# A nanobody against a Paenisporosarcina monooxygenase

The target is an antibiotic biosynthesis monooxygenase from Paenisporosarcina, or possibly one domain of it. Its site spans helical surface, a loop and the strand that follows. All structures and binding outcomes here come from computation, not experiment.

Target sequence: MIIIHAKFQLQADQEQAFLEEIRQLITGSRAESANFSYDLMKDTENEYVYTMVEVWADLAGVESHNKSDHYISFVGKAPQYLARPLDVKVYESKEI

Starting nanobody (VHH): QVQLQESGGGLVQAGGSLRLSCAASGRILFIVRMGWYRQAPGKERELVATIILGGMIFYADSVRGRFTIARDNAKNTVYLQMNSLNPEDTAVYYCNANIFDSSRGGSYDYWGQGTQVTVSS

Backbone model:
């Protein structure tokens, strides 16, 4: 399994637009056969900070996701919402 | 072993252009991020531009509109087109990549040796 944490640090005036746009990404991603979960988490201690927590079957699934229409559409808009560059961590994991 | 090799640095007059290249070599399974940092004498290393997850691009405010980052995924190569250069752009430019390494169970940062860019007035 591949776990991804993608941290979004938003501009304060872009939060609503971000949340509206990211719904399509979430819906499309959860429909991918290699996706096990795709959940947007709000940071309770830092305003305008969200982390996408993703679980994928393998790297081939992640590569297919990066070429999907819903991913490409979101990526083209995402920089306008962010105050800082996206922070991404990728892990190889087993559920025990 | 993963290695990053920069090229394209040099001396240029103000208003000129340079194009940097960085090729990643070795066992490359998955690239999370590629990009460029720079360090001027007596300053801390700073972000210039990045491409993340195959398409999301960021620029530092100081280079926005003058520099363009692009990636050739087939060659594992990132480019930085630098236009309208000024003396404040003088620095060593470092290629950076965050690459998934299955033997270590995650993604890790790799750095090139750096290439000097000097902009004369």
């Amino acid at each position: 399994m591949i776990i991804i944490h993608a941290k979004f640090q938003l501009q304060a005036d872009q939060e609503q637009a971000f949340l509206e746009e990211i719904r399509q990404l979430i819906t499309g991603s959860r429909a991918e056969s290699a996706n096990f979960s795709y959940d947007l988490m709000k940071d309770t201690e830092n305003e305008y900070v969200y982390t996408m927590v993703e679980v994928w079957a393998d790297l081939a699934g992640v590569e297919s996701h990066n070429k999907s229409d819903h991913y490409i559409s979101f990526v083209g808009k995402a920089p306008q919402y962010l105050a800082r560059p996206l922070d991404v961590k990728v892990y190889e994991s087993k559920e025990i | 072993q993963v290695q990053l090799q920069e090229s394209g640095g040099g001396l240029v007059q103000a208003g000129g252009s340079l194009r940097l290249s960085c090729a990643a070599s070795g066992r490359i399974l998955f690239i999370v991020r590629m990009g460029w940092y720079r360090q001027a004498p007596g300053k801390e290393r700073e972000l210039v531009a990045t491409i993340i997850l195959g398409g999301m691009i960021f620029y530092a405010d100081s280079v926005r509109g003058r520099f363009t980052i692009a990636r050739d995924n087939a060659k594992n190569t990132v480019y930085l087109q630098m236009n309208s250069l000024n003396p404040e752009d003088t620095a060593v430019y470092y290629c950076n990549a965050n690459i998934f390494d299955s033997s270590r169970g995650g993604s890790y940062d790799y750095w090139g040796q750096g290439t000097q860019v000097t902009v004369s007035s």

Numbering runs sequentially along each chain, not by an antibody scheme. Swaps are always in the binder, and each mutant is made from and compared with the template, the best design so far.

## CDR3, CDR1 and the target's strand

The p.Phe30Asp + p.Ser107Asn variant is predicted to bind the target worse. In CDR1, Phe30 rests on target Leu59, Val62 and Glu63, whereas the small, charged Asp only grazes Leu59. In CDR3, Asn107 lies against target Lys89 and Val90 but loses serine's backbone-to-backbone hydrogen bond with Val90. Either swap could be responsible.

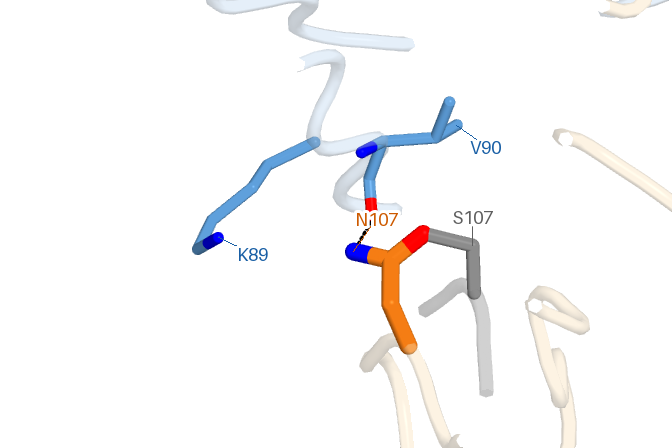
The p.Ser107Asn swap near target Lys89 and Val90, with the old side chain gray, the new one orange and target residues blue. Only one of the repeated predictions is pictured each time, with dashes for its possible hydrogen bonds; the text counts only contacts that most of the models share.

Predicted affinity with p.Ser107Met is compromised. Methionine gives up serine's hydrogen bonds and hardly reaches target Val90. Binder Gly105 also loses its backbone bond to target Glu92, and Phe100 slips off target Val90 and Glu92, suggesting that CDR3 loosens more widely.

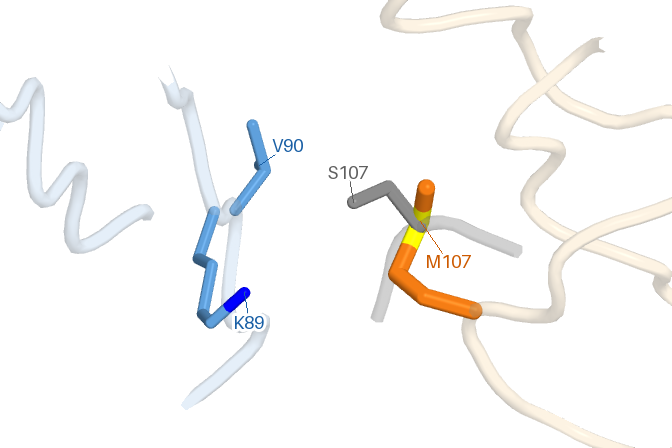
The p.Ser107Met swap with target Lys89 and Val90.

The computed effect of p.Phe100Asp + p.Gly105Phe + p.Ser107Ala on binding is unfavorable. Phe100 covers target Ile2, Leu59, Val90 and Glu92, a largely nonpolar patch ill suited to aspartate. Neither Asp100 nor Ala107 keeps a steady contact, and Phe105 trades the backbone bond with target Glu92 for packing on target Tyr91.

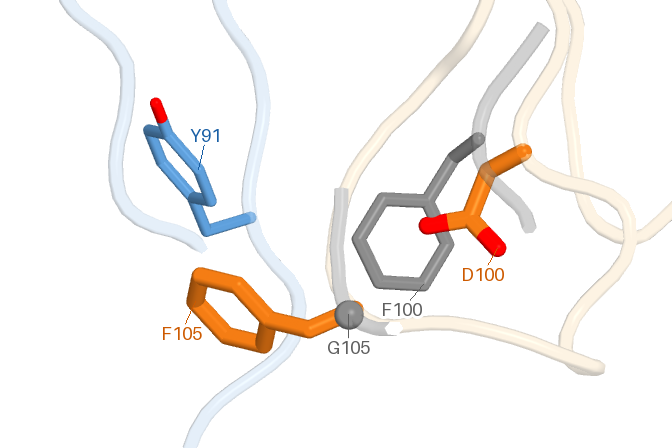
The p.Phe100Asp + p.Gly105Phe swaps near target Tyr91, with the old binder laid onto the new pose.

With p.Phe30Leu + p.Leu53Ile + p.Ser107Trp, the binder is expected to grip the target far worse. In the template, Leu53 of CDR2 touches target Val88 and bonds through its backbone to target Tyr71. The mutant cannot be placed reliably, so contacts do not reveal which swap matters.

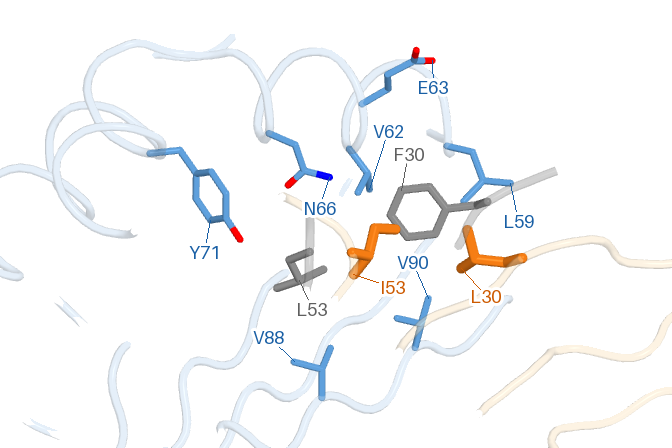
The p.Leu53Ile + p.Phe30Leu swaps with target Leu59, Val62, Glu63, Asn66, Tyr71, Val88 and Val90.

The p.Ser107Gly mutant is a weaker predicted binder than the template. Glycine only brushes target Val90, and both the side-chain and backbone hydrogen bonds disappear. In this template, serine's hydroxyl probably helps hold CDR3 against the strand.

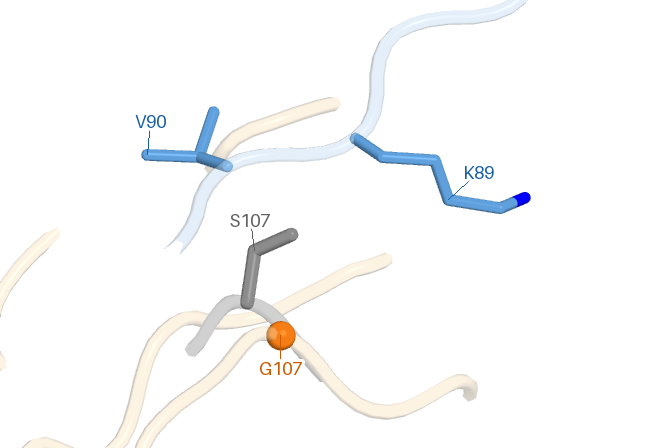
The p.Ser107Gly swap with target Lys89 and Val90.

## CDR2 and CDR1 along the helices and loop

The p.Ile52Thr + p.Ile57Phe variant is predicted to bind better, and becomes the template. In CDR2, the smaller Thr52 eases off target Leu86, while Phe57 settles on target Pro79, which isoleucine barely reached. Binder Met56 extends to target Phe74 and Leu82, and Phe58 to target Ala83. This broader nonpolar contact may outweigh the backbone hydrogen bonds lost at binder positions 53, 105 and 107, though neither swap is tested alone.

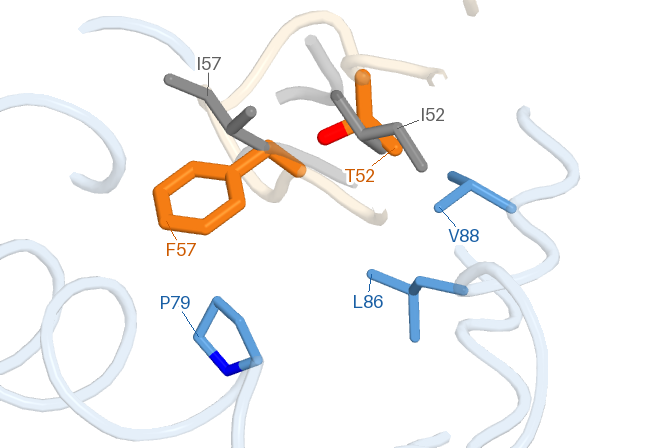
The p.Ile52Thr + p.Ile57Phe swaps with target Pro79, Leu86 and Val88.

Modelled affinity with p.Thr50Tyr + p.Gly54Met + p.Phe58Trp is severely compromised. All three swaps add bulk to CDR2: Thr50 sits near target Pro85, Gly54 near target Asn66, Tyr71 and Val75, and Phe58 along the target loop from Leu82 to Pro85. Crowding is plausible, but no dependable pose emerges to confirm it.

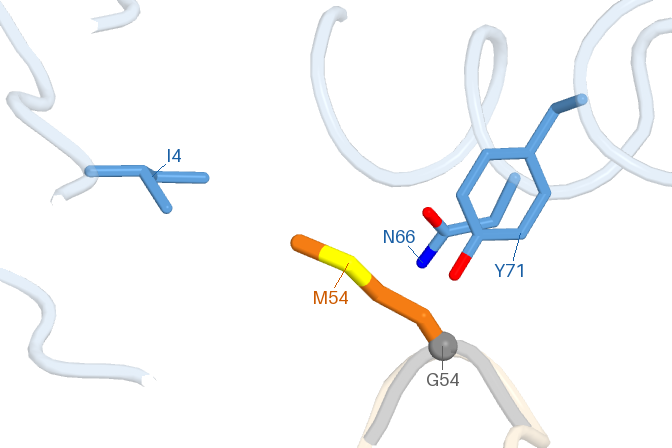
The p.Gly54Met swap with target Ile4, Asn66 and Tyr71.

The predicted effect of p.Val32Leu + p.Gly54Tyr + p.Phe57Trp is strongly unfavorable. In CDR1, Leu32 keeps valine's contact with target Val90 but not Val88, and binder Met56 leaves target Leu82. Trp57 stays on target Pro79, while Tyr54 gains packing on target Asn66 and Tyr71 and a hydrogen bond to Asn66. These contacts do not readily explain so large a drop.

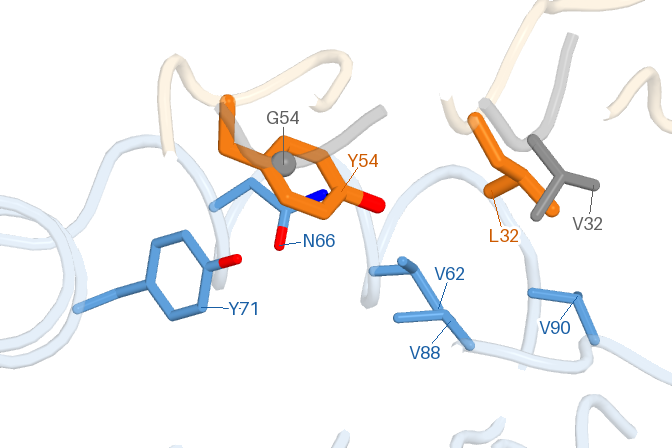
The p.Gly54Tyr + p.Val32Leu swaps with target Val62, Asn66, Tyr71, Val88 and Val90.

With p.Val32Leu + p.Phe58Leu, the computed grip on the target is far worse. The model finds no trustworthy placement. Leucine is longer than the valine that meets target Val88 and Val90, and lacks the flat ring that covers the target loop, so either swap might spoil the fit.

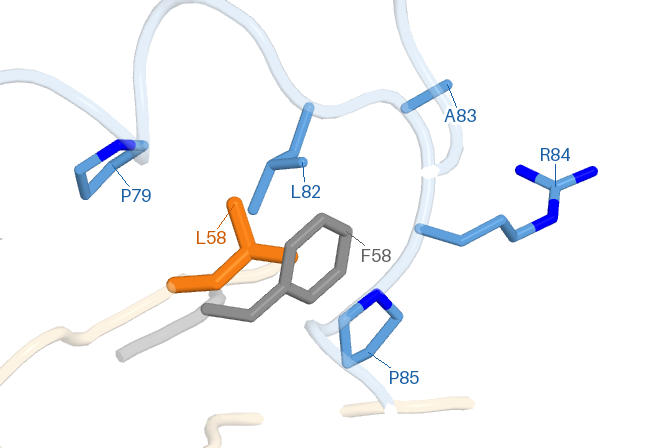
The p.Phe58Leu swap with target Pro79, Leu82, Ala83, Arg84 and Pro85.

The p.Phe30Leu + p.Gly54Ser + p.Met56Phe mutant is expected to be a much weaker binder. Leu30 only skims target Leu59, where phenylalanine packs on both Leu59 and Val90. Ser54 adds a hydrogen bond to target Tyr71, but the rigid Phe56 misses target Phe74 and Pro79, which flexible methionine reaches. Every mutant replacing Gly54 fares far worse, although always alongside other swaps.

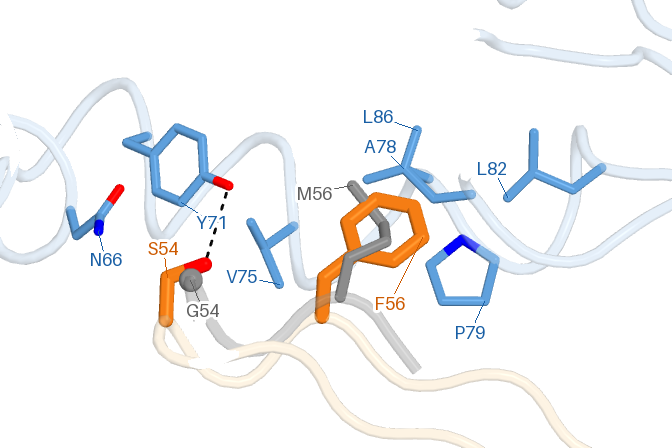
The p.Met56Phe + p.Gly54Ser swaps with target Asn66, Tyr71, Val75, Ala78, Pro79, Leu82 and Leu86.

The p.Phe30Tyr + p.Met56Leu variant is predicted to bind about equally, and is not carried forward. Tyr30 keeps a ring on target Leu59, meets target Val62 and hydrogen-bonds to target Asn66. Leu56 misses target Phe74 and Pro79, while CDR3 regains its backbone bonds to the strand. Gains and losses may cancel.

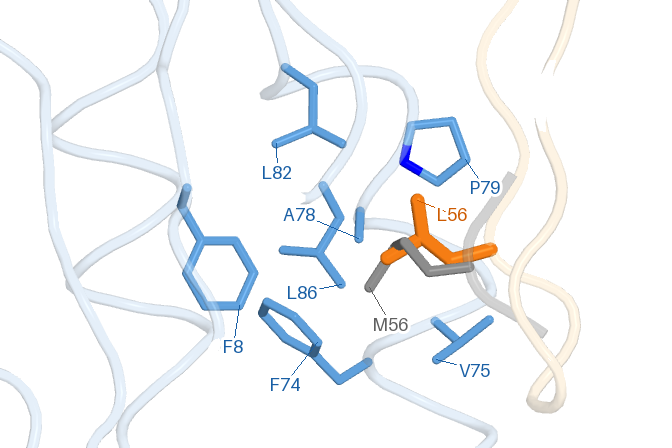
The p.Met56Leu swap with target Phe8, Phe74, Val75, Ala78, Pro79, Leu82 and Leu86.

## The strand and the helix around target Glu63

Predicted affinity with p.Leu29Asp + p.Leu53Arg + p.Ser107Met is improved, and this mutant becomes the template. Position 29 in CDR1 has no steady contact either way. Arg53 forms a salt bridge with target Glu63, where leucine merely grazed target Asn66, and binder Phe30 also reaches Glu63. Met107 lies along target Val88, Lys89 and Val90. Unlike in the starting design, the serine it replaces has already lost its hold, which may be why methionine now suits.

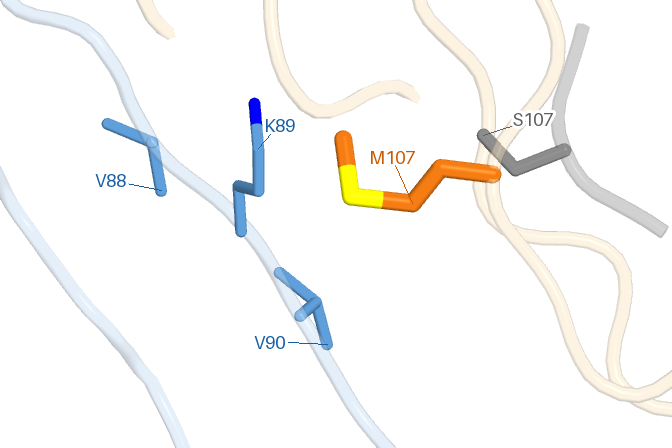
The p.Ser107Met swap with target Val88, Lys89 and Val90.

The modelled effect of p.Asn98Phe on binding is unfavorable. Like asparagine, the ring at this CDR3 position scarcely meets target Val88, and binder Phe30 loses target Glu63. The added bulk apparently earns no useful packing.

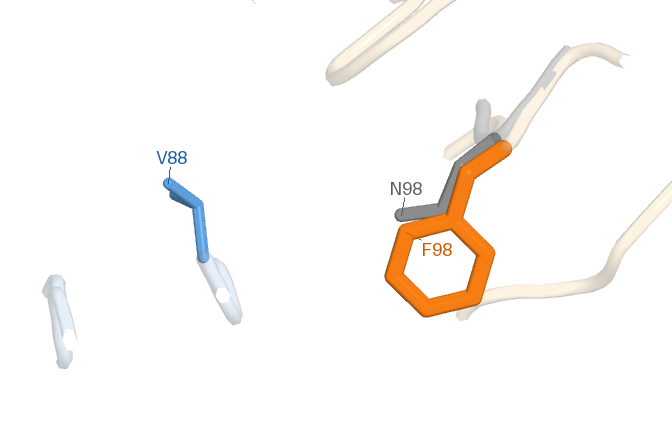
The p.Asn98Phe swap with target Val88.

With p.Asn98Tyr, the binder is predicted to grip the target worse. Tyrosine goes beyond asparagine's faint contact to lean on target Lys89 and hydrogen-bond to it. That gain does not explain the outcome, but both aromatics do poorly, suggesting that a ring is awkward here.

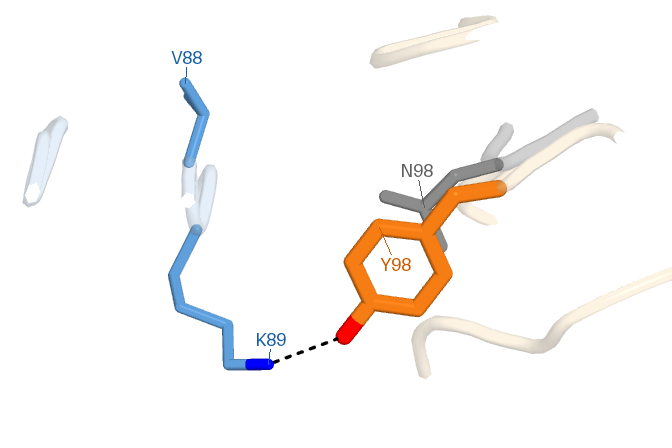
The p.Asn98Tyr swap with target Val88 and Lys89.

The p.Arg53Ser mutant is computed to be about as effective a binder as the template, which stays unchanged. Serine exchanges the salt bridge with target Glu63 for a hydrogen bond to target Asn66. The bridge therefore seems dispensable, at least when another polar contact replaces it.

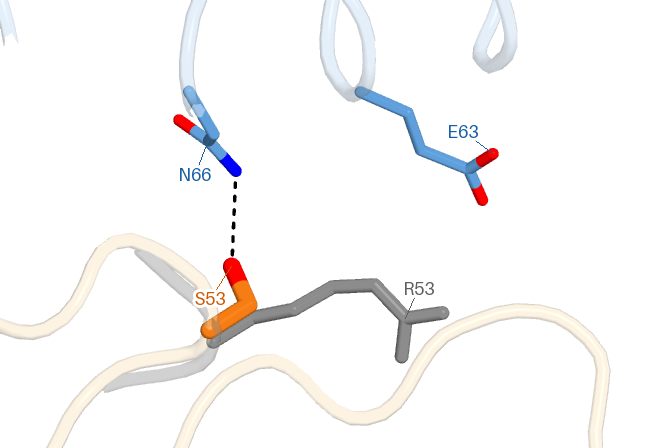
The p.Arg53Ser swap with target Glu63 and Asn66.

The p.Arg53Leu + p.Met107Ser variant is predicted to bind worse. Leu53 gives up target Glu63 and only brushes Asn66. Ser107 and Gly105 recover their backbone bonds to the strand, but methionine's packing is gone. Since Asp29 remains, it seems insufficient for the earlier gain, which points to position 53, position 107 or both.

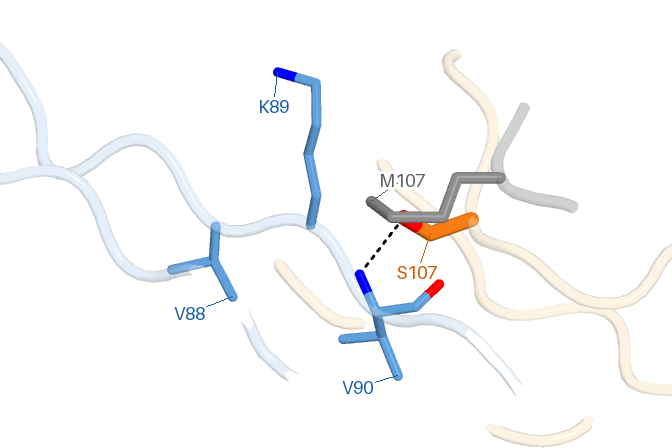
The p.Met107Ser swap with target Val88, Lys89 and Val90.

Computed affinity with p.Asn98Glu is improved, and the swap is kept. Glutamate has no steady target contact, not even asparagine's light touch on Val88, but binder Phe30 gains target Val62 and Phe100 gains target Leu59. The benefit may be indirect, through loop positioning or longer-range attraction to target Lys89.

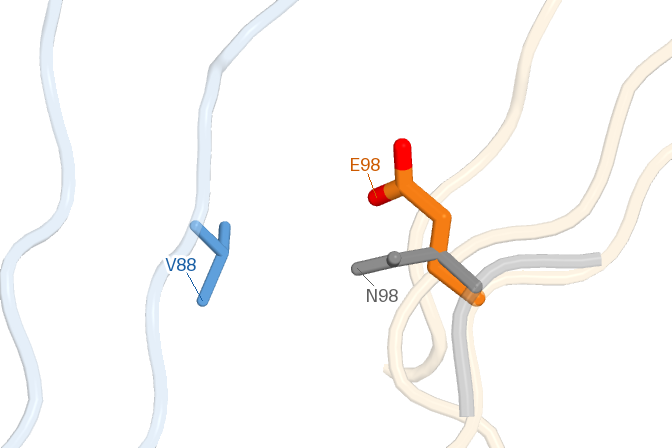
The p.Asn98Glu swap with target Val88.

## The whole interface

The best design is p.Leu29Asp + p.Ile52Thr + p.Leu53Arg + p.Ile57Phe + p.Asn98Glu + p.Ser107Met. It is predicted to bind far better than the start, with a confidently modelled interface.

Final sequence: QVQLQESGGGLVQAGGSLRLSCAASGRIDFIVRMGWYRQAPGKERELVATITRGGMFFYADSVRGRFTIARDNAKNTVYLQMNSLNPEDTAVYYCNAEIFDSSRGGMYDYWGQGTQVTVSS

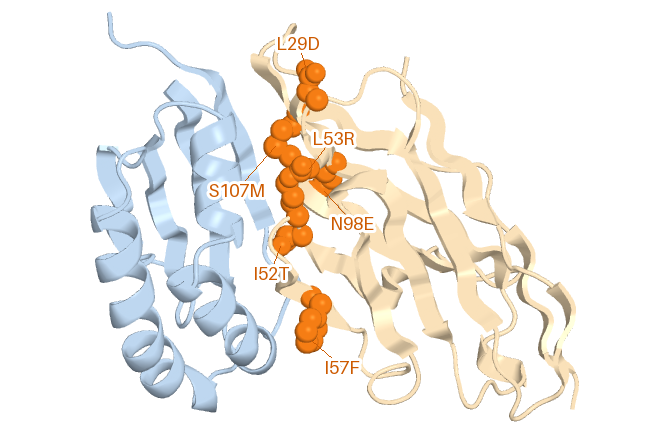
The final complex, with the target pale blue, the binder pale orange and side chains that differ from the start as orange spheres.

## What the target wants

The predictions favor broad nonpolar coverage. CDR2 supplies much of it: flexible Met56 among target Phe74, Val75, Ala78, Pro79, Leu82 and Leu86, Phe57 on target Pro79 (introduced with the smaller Thr52), and Phe58 along the target loop. Aromatic rings at binder positions 30 and 100 cover the patch around target Leu59, and compact Val32 fits target Val88 and Val90. Binder Arg33 adds a hydrogen bond to the backbone of target Leu86, and framework Leu47 rests on target Pro85.

With CDR2 arranged this way, the predictions favor arginine or serine at binder position 53, glutamate at 98 and methionine at 107, although the starting design prefers serine there. They disfavor aromatics at 98. Combinations that replace Gly54 or Phe58, lengthen Val32, or remove the ring at 30 or 100 also fare poorly, though none of those swaps is isolated. An extra hydrogen bond does not by itself signal better predicted binding.